# Fitting an antibody Fv to a NuiA-like nuclease inhibitor

This site posed a mixed chemical problem: acidic and basic side chains lay beside loops rich in proline and glycine. A binder had to satisfy charges of both signs while also fitting against stretches with few large side chains to grip. The target was the sugar-non-specific nuclease inhibitor NuiA-like protein from Polyangiaceae.

Target sequence: MLGQKLEPLMQSIEEAAAGLLFPSESDFPIEAYRFGPEEPSPEVLVHARGLPLDTPVEQTTVASFFEGVVEGDDDTAGRFRALVDLLERELSDLRVYRVGKVDIEAFVLGRHPSGVWLGVTTKLVET

Starting Fv: VH: EVQLVQSGAEVKKPGESLKISCKGSGYDFTYSGIGWVRQMPGKGLEWMGLIYPDYGYTEYSPSFQGQVTISADKSITTAYLQWSSLKASDTAMYYCARIDKEAAGAYGSWGQGTLVTVSS VL: DIVMTQTPLSSPVTLGQPASISCRSSQSLQGVNGYNYLSWLQQRPGQPPRLLIYEASNRYSGVPDRFSGSGAGTDFTLKISRVEAEDVGVYYCMQDGFTTNTFGGGTKVEIK

All structures and binding effects here came from a structure prediction model, not from bench experiments. H: and L: mark the binder's heavy and light chains, and residues without a prefix belong to the target. Numbering is sequential along each chain rather than following an antibody scheme. Each variant was made from the current lead, initially the starting Fv, and compared with it.

## 1. H:Y55N

With H:Y55N in CDR-H2, predicted binding went up sharply, and this variant became the current lead. The tyrosine had rested against M1 and P113, whereas asparagine kept only P113.

Elsewhere, H:D54 reached P113, H:Y31 reached G115, and L:F98 gained a backbone hydrogen bond to K5. H:Y57 lost L2, and L:G97 lost its backbone bond to E7. Removing the bulky ring may have let the Fv settle better against the P113 loop.

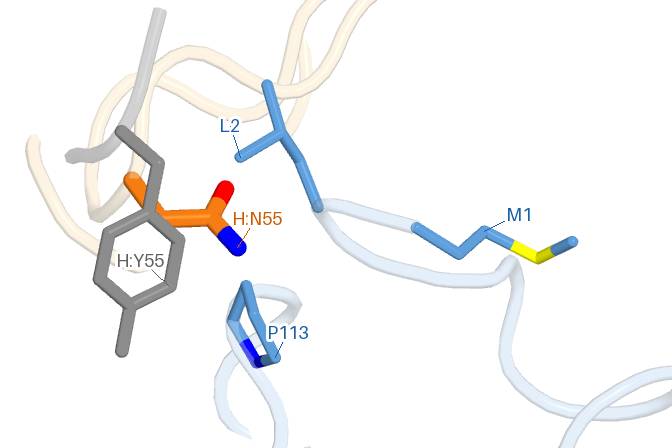
H:Y55N, with the old side chain in gray, the new one in orange, and target residues M1, L2 and P113 in blue. In every panel, a dashed line is a polar contact in that particular model; the text goes by what most predictions agree on, which may be fewer bonds.

## 2. H:K101T

Carrying H:K101T in CDR-H3, the binder was predicted to attach far less firmly, and the swap was dropped. Lysine had lain against P37 and G115. The threonine variant could not be placed reliably on the target, so there were no trustworthy new contacts to interpret.

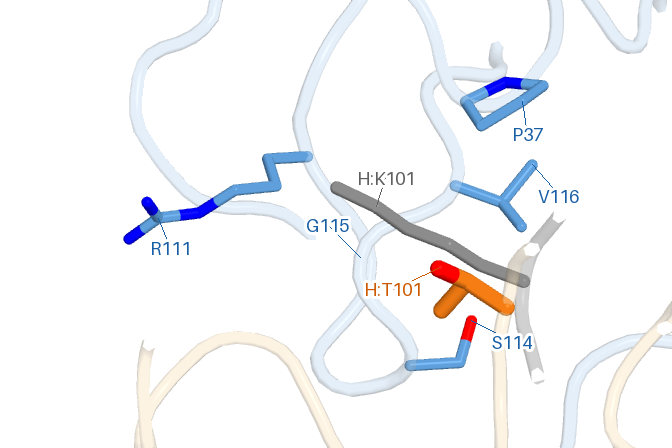
H:K101T with target residues P37, R111 and G115.

## 3. H:Y57H

H:Y57H in CDR-H2 yielded a modelled grip about as firm as the current lead's, so tyrosine stayed. It had touched G3 and Q4, while histidine kept G3 and hydrogen-bonded to its backbone. The new bond may have roughly offset the lost packing.

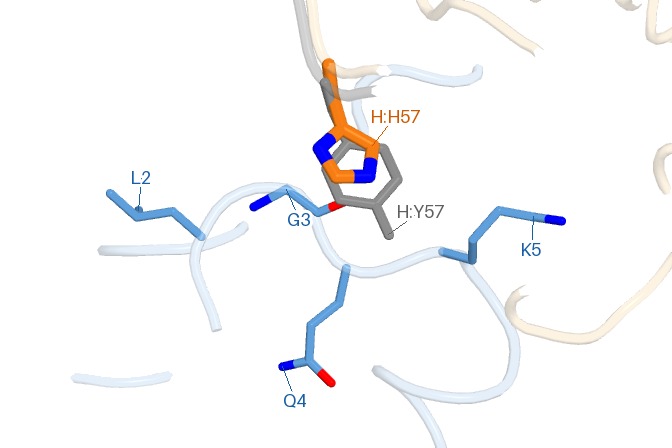
H:Y57H beside target residues L2 through K5.

## 4. H:Y31Q

When H:Y31Q was made in CDR-H1, computed binding went down, and it was not kept. Tyrosine had leaned on R111 and G115, but glutamine only grazed these residues, P113 and S114. A flexible, neutral amide apparently offered nothing to replace the ring's contacts.

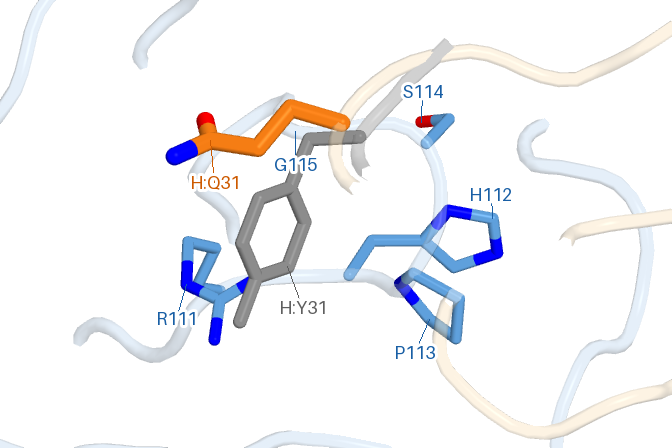
H:Y31Q beside target residues R111 through G115.

## 5. L:N101D

With L:N101D in CDR-L3, the binder was expected to attach more firmly, and the swap joined H:Y55N in the current lead. Asparagine's hydrogen bond to K5 became a salt bridge. Aspartate has nearly the same shape, so it probably added attraction to the lysine without demanding more room.

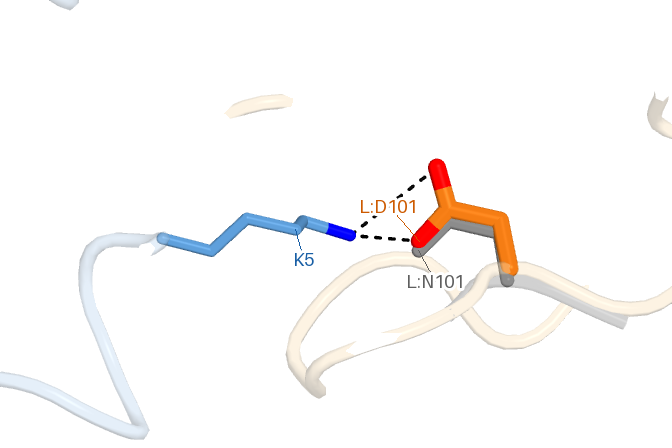
L:N101D with target residue K5.

## 6. L:G31H

L:G31H in CDR-L1 gave a weaker predicted grip than the current lead and was set aside. Glycine had barely reached E7, whereas histidine met Q4 in a different binding pose. The original arrangement may have needed glycine's small size or backbone freedom.

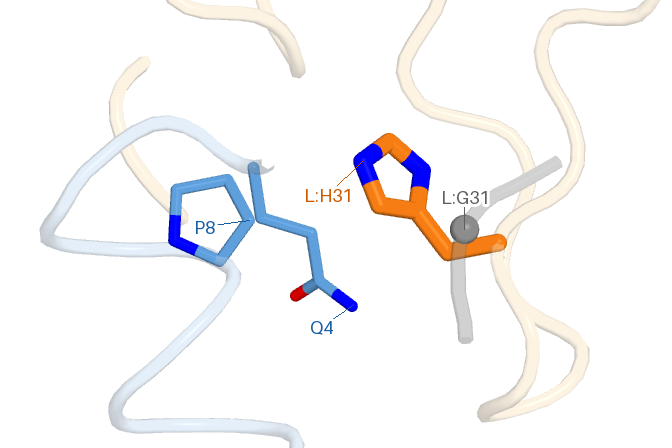
L:G31H near target Q4 and P8, with the old binder laid onto the new pose.

## 7. L:V32R

After L:V32R in CDR-L1, modelled binding fell steeply, so valine stayed. It had nestled against M10, Q11 and E14 on the target helix. Arginine kept the backbone hydrogen bond to E7 and added salt bridges to E7 and E14, and L:G97 regained its backbone bond to E7.

The M10 contact disappeared, however. Losing that hydrophobic fit, plus the cost of stripping water from charged groups, plausibly outweighed the new bonds.

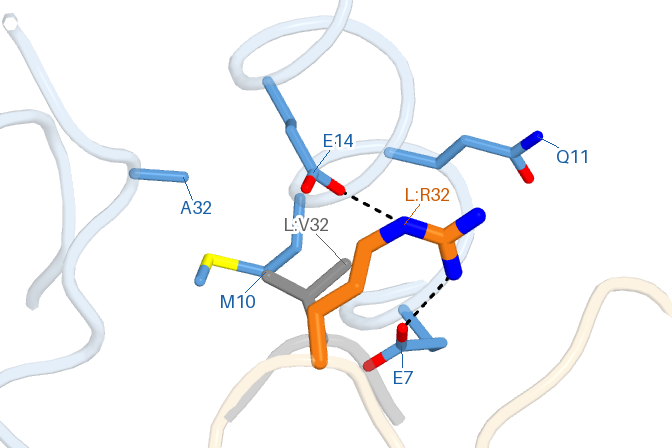
L:V32R with target residues E7, M10, Q11 and E14.

## 8. L:Y35W

Bearing L:Y35W in CDR-L1, the binder was predicted to hold about equally well, leaving the current lead unchanged. Both rings lay against R34. Aromatic faces pair well with arginine, and tyrosine seemingly supplied enough surface already.

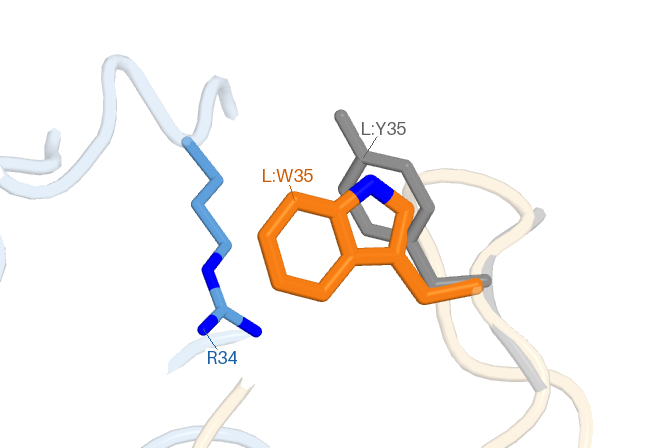
L:Y35W with target residue R34.

## 9. L:G31Y

L:G31Y produced a much weaker computed grip and was discarded. In place of glycine's glancing contact with E7, tyrosine touched Q4, L86 and E90 and hydrogen-bonded to E90. As with histidine, these contacts belonged to a changed pose, suggesting that a ring did not fit the original one.

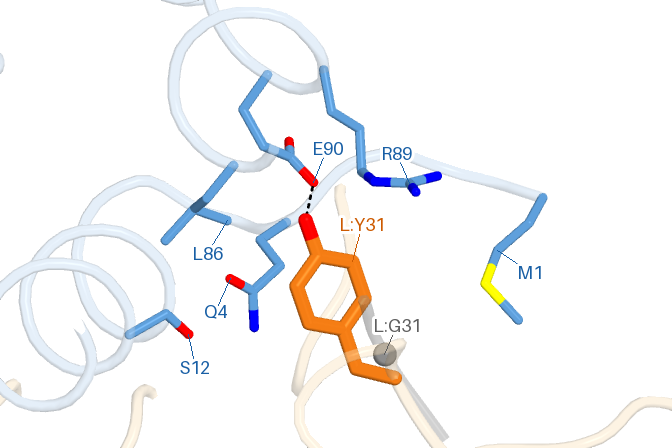
L:G31Y near target Q4, L86 and E90, with the old binder laid onto the new pose.

## 10. H:Y31E

With H:Y31E, predicted binding stayed about level, and tyrosine was retained. In the current lead it touched R111 and G115 and also hydrogen-bonded to R111. Glutamate kept only G115, while L:N33 gained a hydrogen bond to the A32 backbone. Attraction to nearby R111 might explain why glutamate fared better than glutamine had, although no salt bridge appeared.

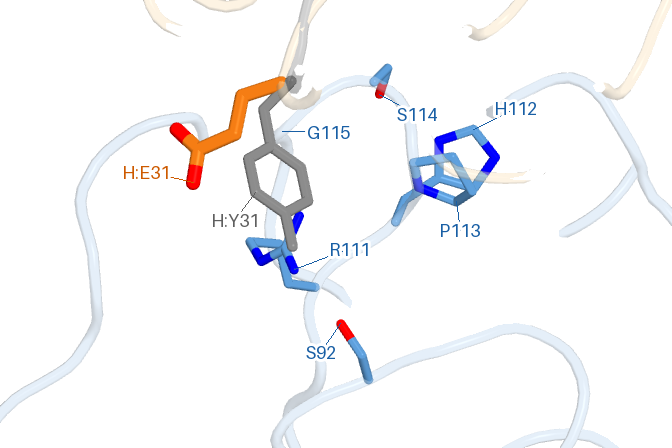
H:Y31E with target residues R111, P113 and G115.

## 11. H:Y31T

Carrying H:Y31T, the binder was expected to attach far less firmly, and the swap was rejected. Tyrosine's hold on R111 and G115 gave way to faint contacts along that loop, and H:Y57 lost Q4. Threonine probably suffered from having neither tyrosine's reach nor glutamate's charge.

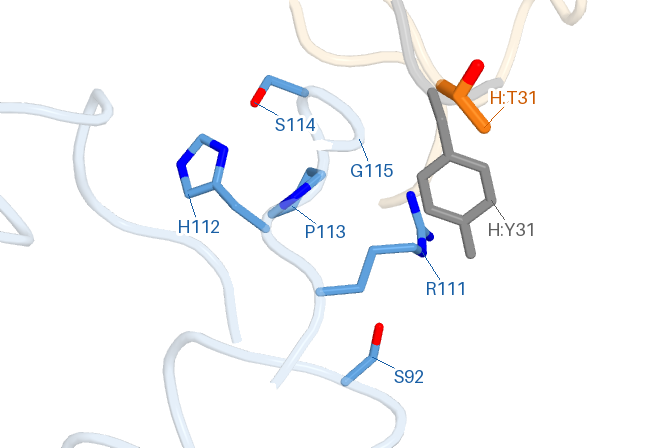
H:Y31T beside target residues R111 through G115.

## 12. L:G97L

L:G97L in CDR-L3 yielded a far looser modelled grip, so glycine remained. It had only skimmed K5, E7 and P8. Leucine pressed against Q4 and made a backbone-to-backbone hydrogen bond with K5, but the pose changed. The original fit likely left little room for a side chain here.

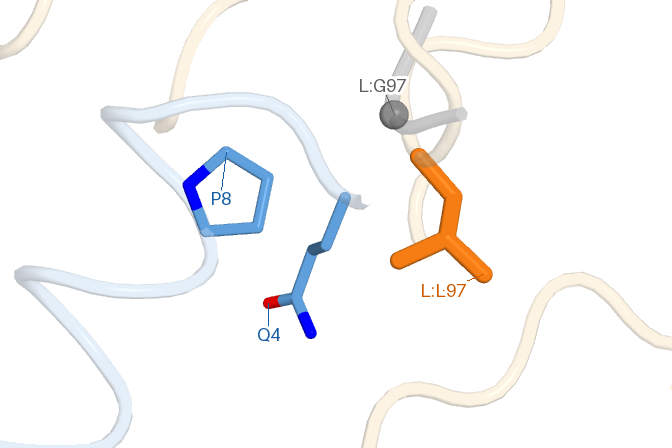
L:G97L near target Q4 and P8, with the old binder laid onto the new pose.

## 13. H:K101M

When H:K101M was introduced, computed binding dropped sharply, and lysine was kept. Methionine exchanged the P37 and G115 contacts for L6, S114 and V116. Together with the threonine result, this suggested that the position needed lysine's combination of length and a charged tip.

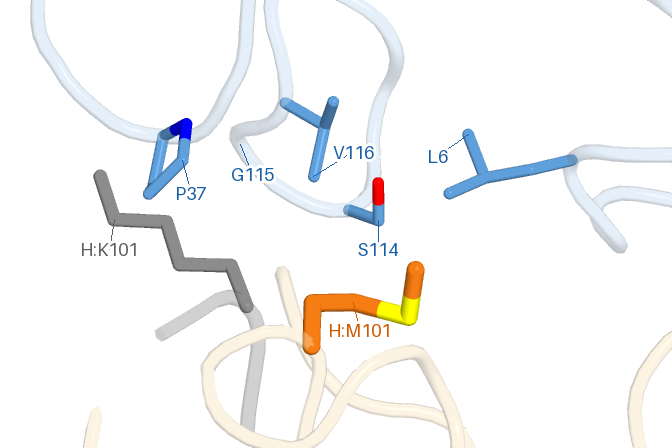
H:K101M with target residues L6, P37, S114, G115 and V116.

## 14. H:G105T

With H:G105T in CDR-H3, the binder was predicted to attach more firmly, and this variant became the current lead. Glycine had made no steady contact, and threonine only brushed L6. Meanwhile, H:Y31 gained P113 and L:N33 bonded to the A32 backbone. The direct contact hardly explained the gain, which may have come from a steadier loop.

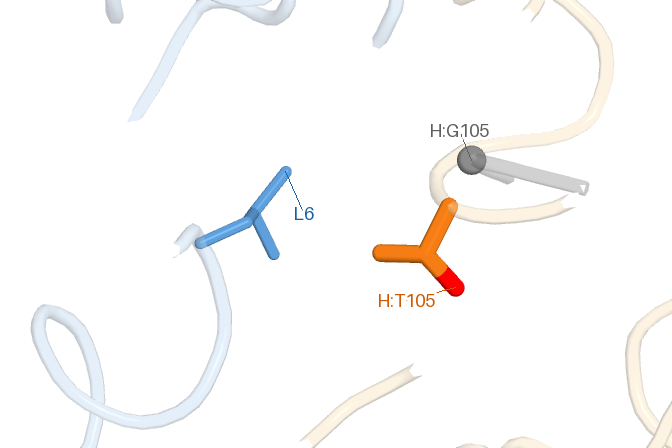
H:G105T with target residue L6.

## 15. H:Y57N

H:Y57N gave about the same computed grip as the current lead and was not adopted. Packing against G3 and Q4 dwindled to light touches on L2 and G3, while L:G97 recovered its backbone bond to E7. Like the histidine swap, this pointed to a tolerant position.

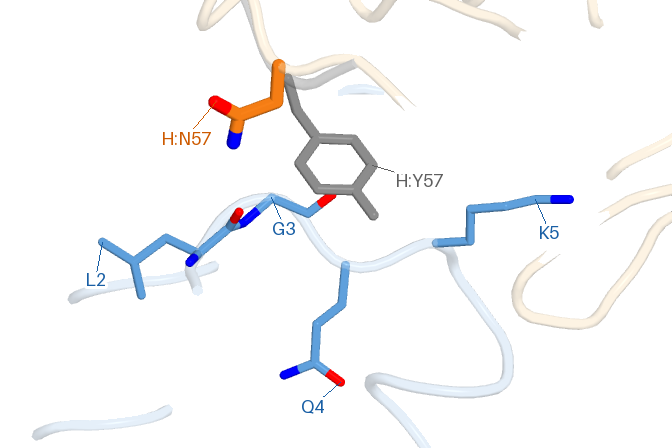
H:Y57N beside target residues L2 through K5.

## 16. L:F98Y

After L:F98Y in CDR-L3, modelled binding stayed roughly put, and so did the current lead. Tyrosine preserved the backbone hydrogen bond to K5 but lost the packing against E7, while H:T105 settled onto L6. These small changes may have cancelled out.

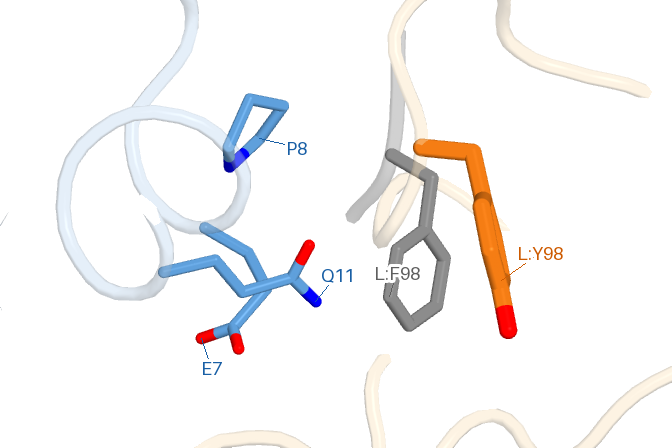
L:F98Y with target residues E7, P8 and Q11.

## 17. L:T99D

Carrying L:T99D in CDR-L3, the binder was expected to attach about as firmly as before, and threonine stayed. Both residues only skirted K5 and P8. Unlike L:D101, this aspartate formed no salt bridge, presumably because it was poorly placed to meet the lysine's tip.

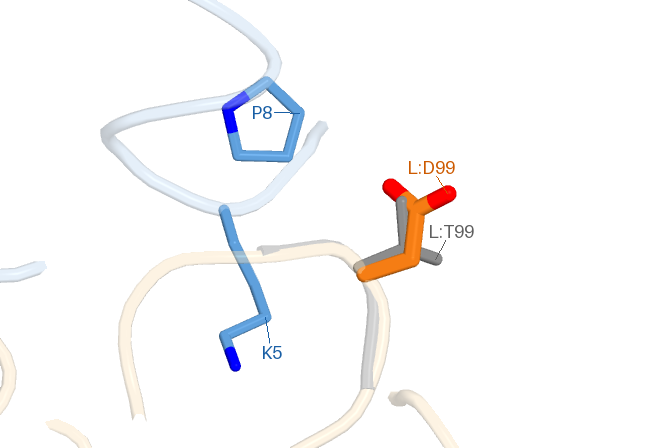
L:T99D with target residues K5 and P8.

## The resulting design and what the target wants

The best design combined H:Y55N, L:N101D and H:G105T. Its predicted binding was far better than the starting Fv's, and its interface was modelled with confidence.

Final Fv: VH: EVQLVQSGAEVKKPGESLKISCKGSGYDFTYSGIGWVRQMPGKGLEWMGLIYPDNGYTEYSPSFQGQVTISADKSITTAYLQWSSLKASDTAMYYCARIDKEAATAYGSWGQGTLVTVSS VL: DIVMTQTPLSSPVTLGQPASISCRSSQSLQGVNGYNYLSWLQQRPGQPPRLLIYEASNRYSGVPDRFSGSGAGTDFTLKISRVEAEDVGVYYCMQDGFTTDTFGGGTKVEIK

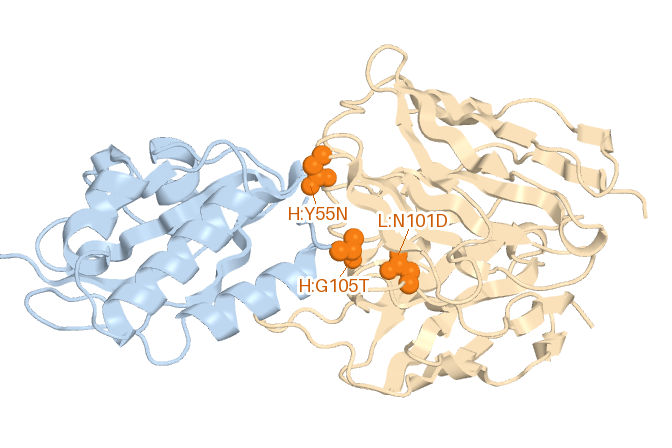
The whole final complex, with the target in pale blue, the binder in pale orange, and side chains that differ from the start as orange spheres.

On the light chain, the predictions favored precisely placed acids, with L:D101 meeting K5 and the unvaried L:E55 meeting R34. They preferred compact, hydrophobic L:V32 against M10 and accepted either tyrosine or tryptophan at L:35. L:N33 and L:Y37 supplied hydrogen bonds around A32, R34 and E7, though neither was varied.

On the heavy chain, they favored lysine at H:101 against P37 and G115, the smaller asparagine at H:55 beside P113, and threonine at H:105. H:31 did best with tyrosine or glutamate near R111, while the unvaried H:L50 and H:Y52 packed against K5. H:57, L:98 and L:99 tolerated the swaps tried without benefiting.

The predictions argued against bulky replacements for L:G31 or L:G97, arginine at L:32, glutamine or threonine at H:31, and threonine or methionine at H:101. Several of those swaps made new contacts yet weakened modelled binding, so preserving the existing fit appeared to matter more than adding interactions.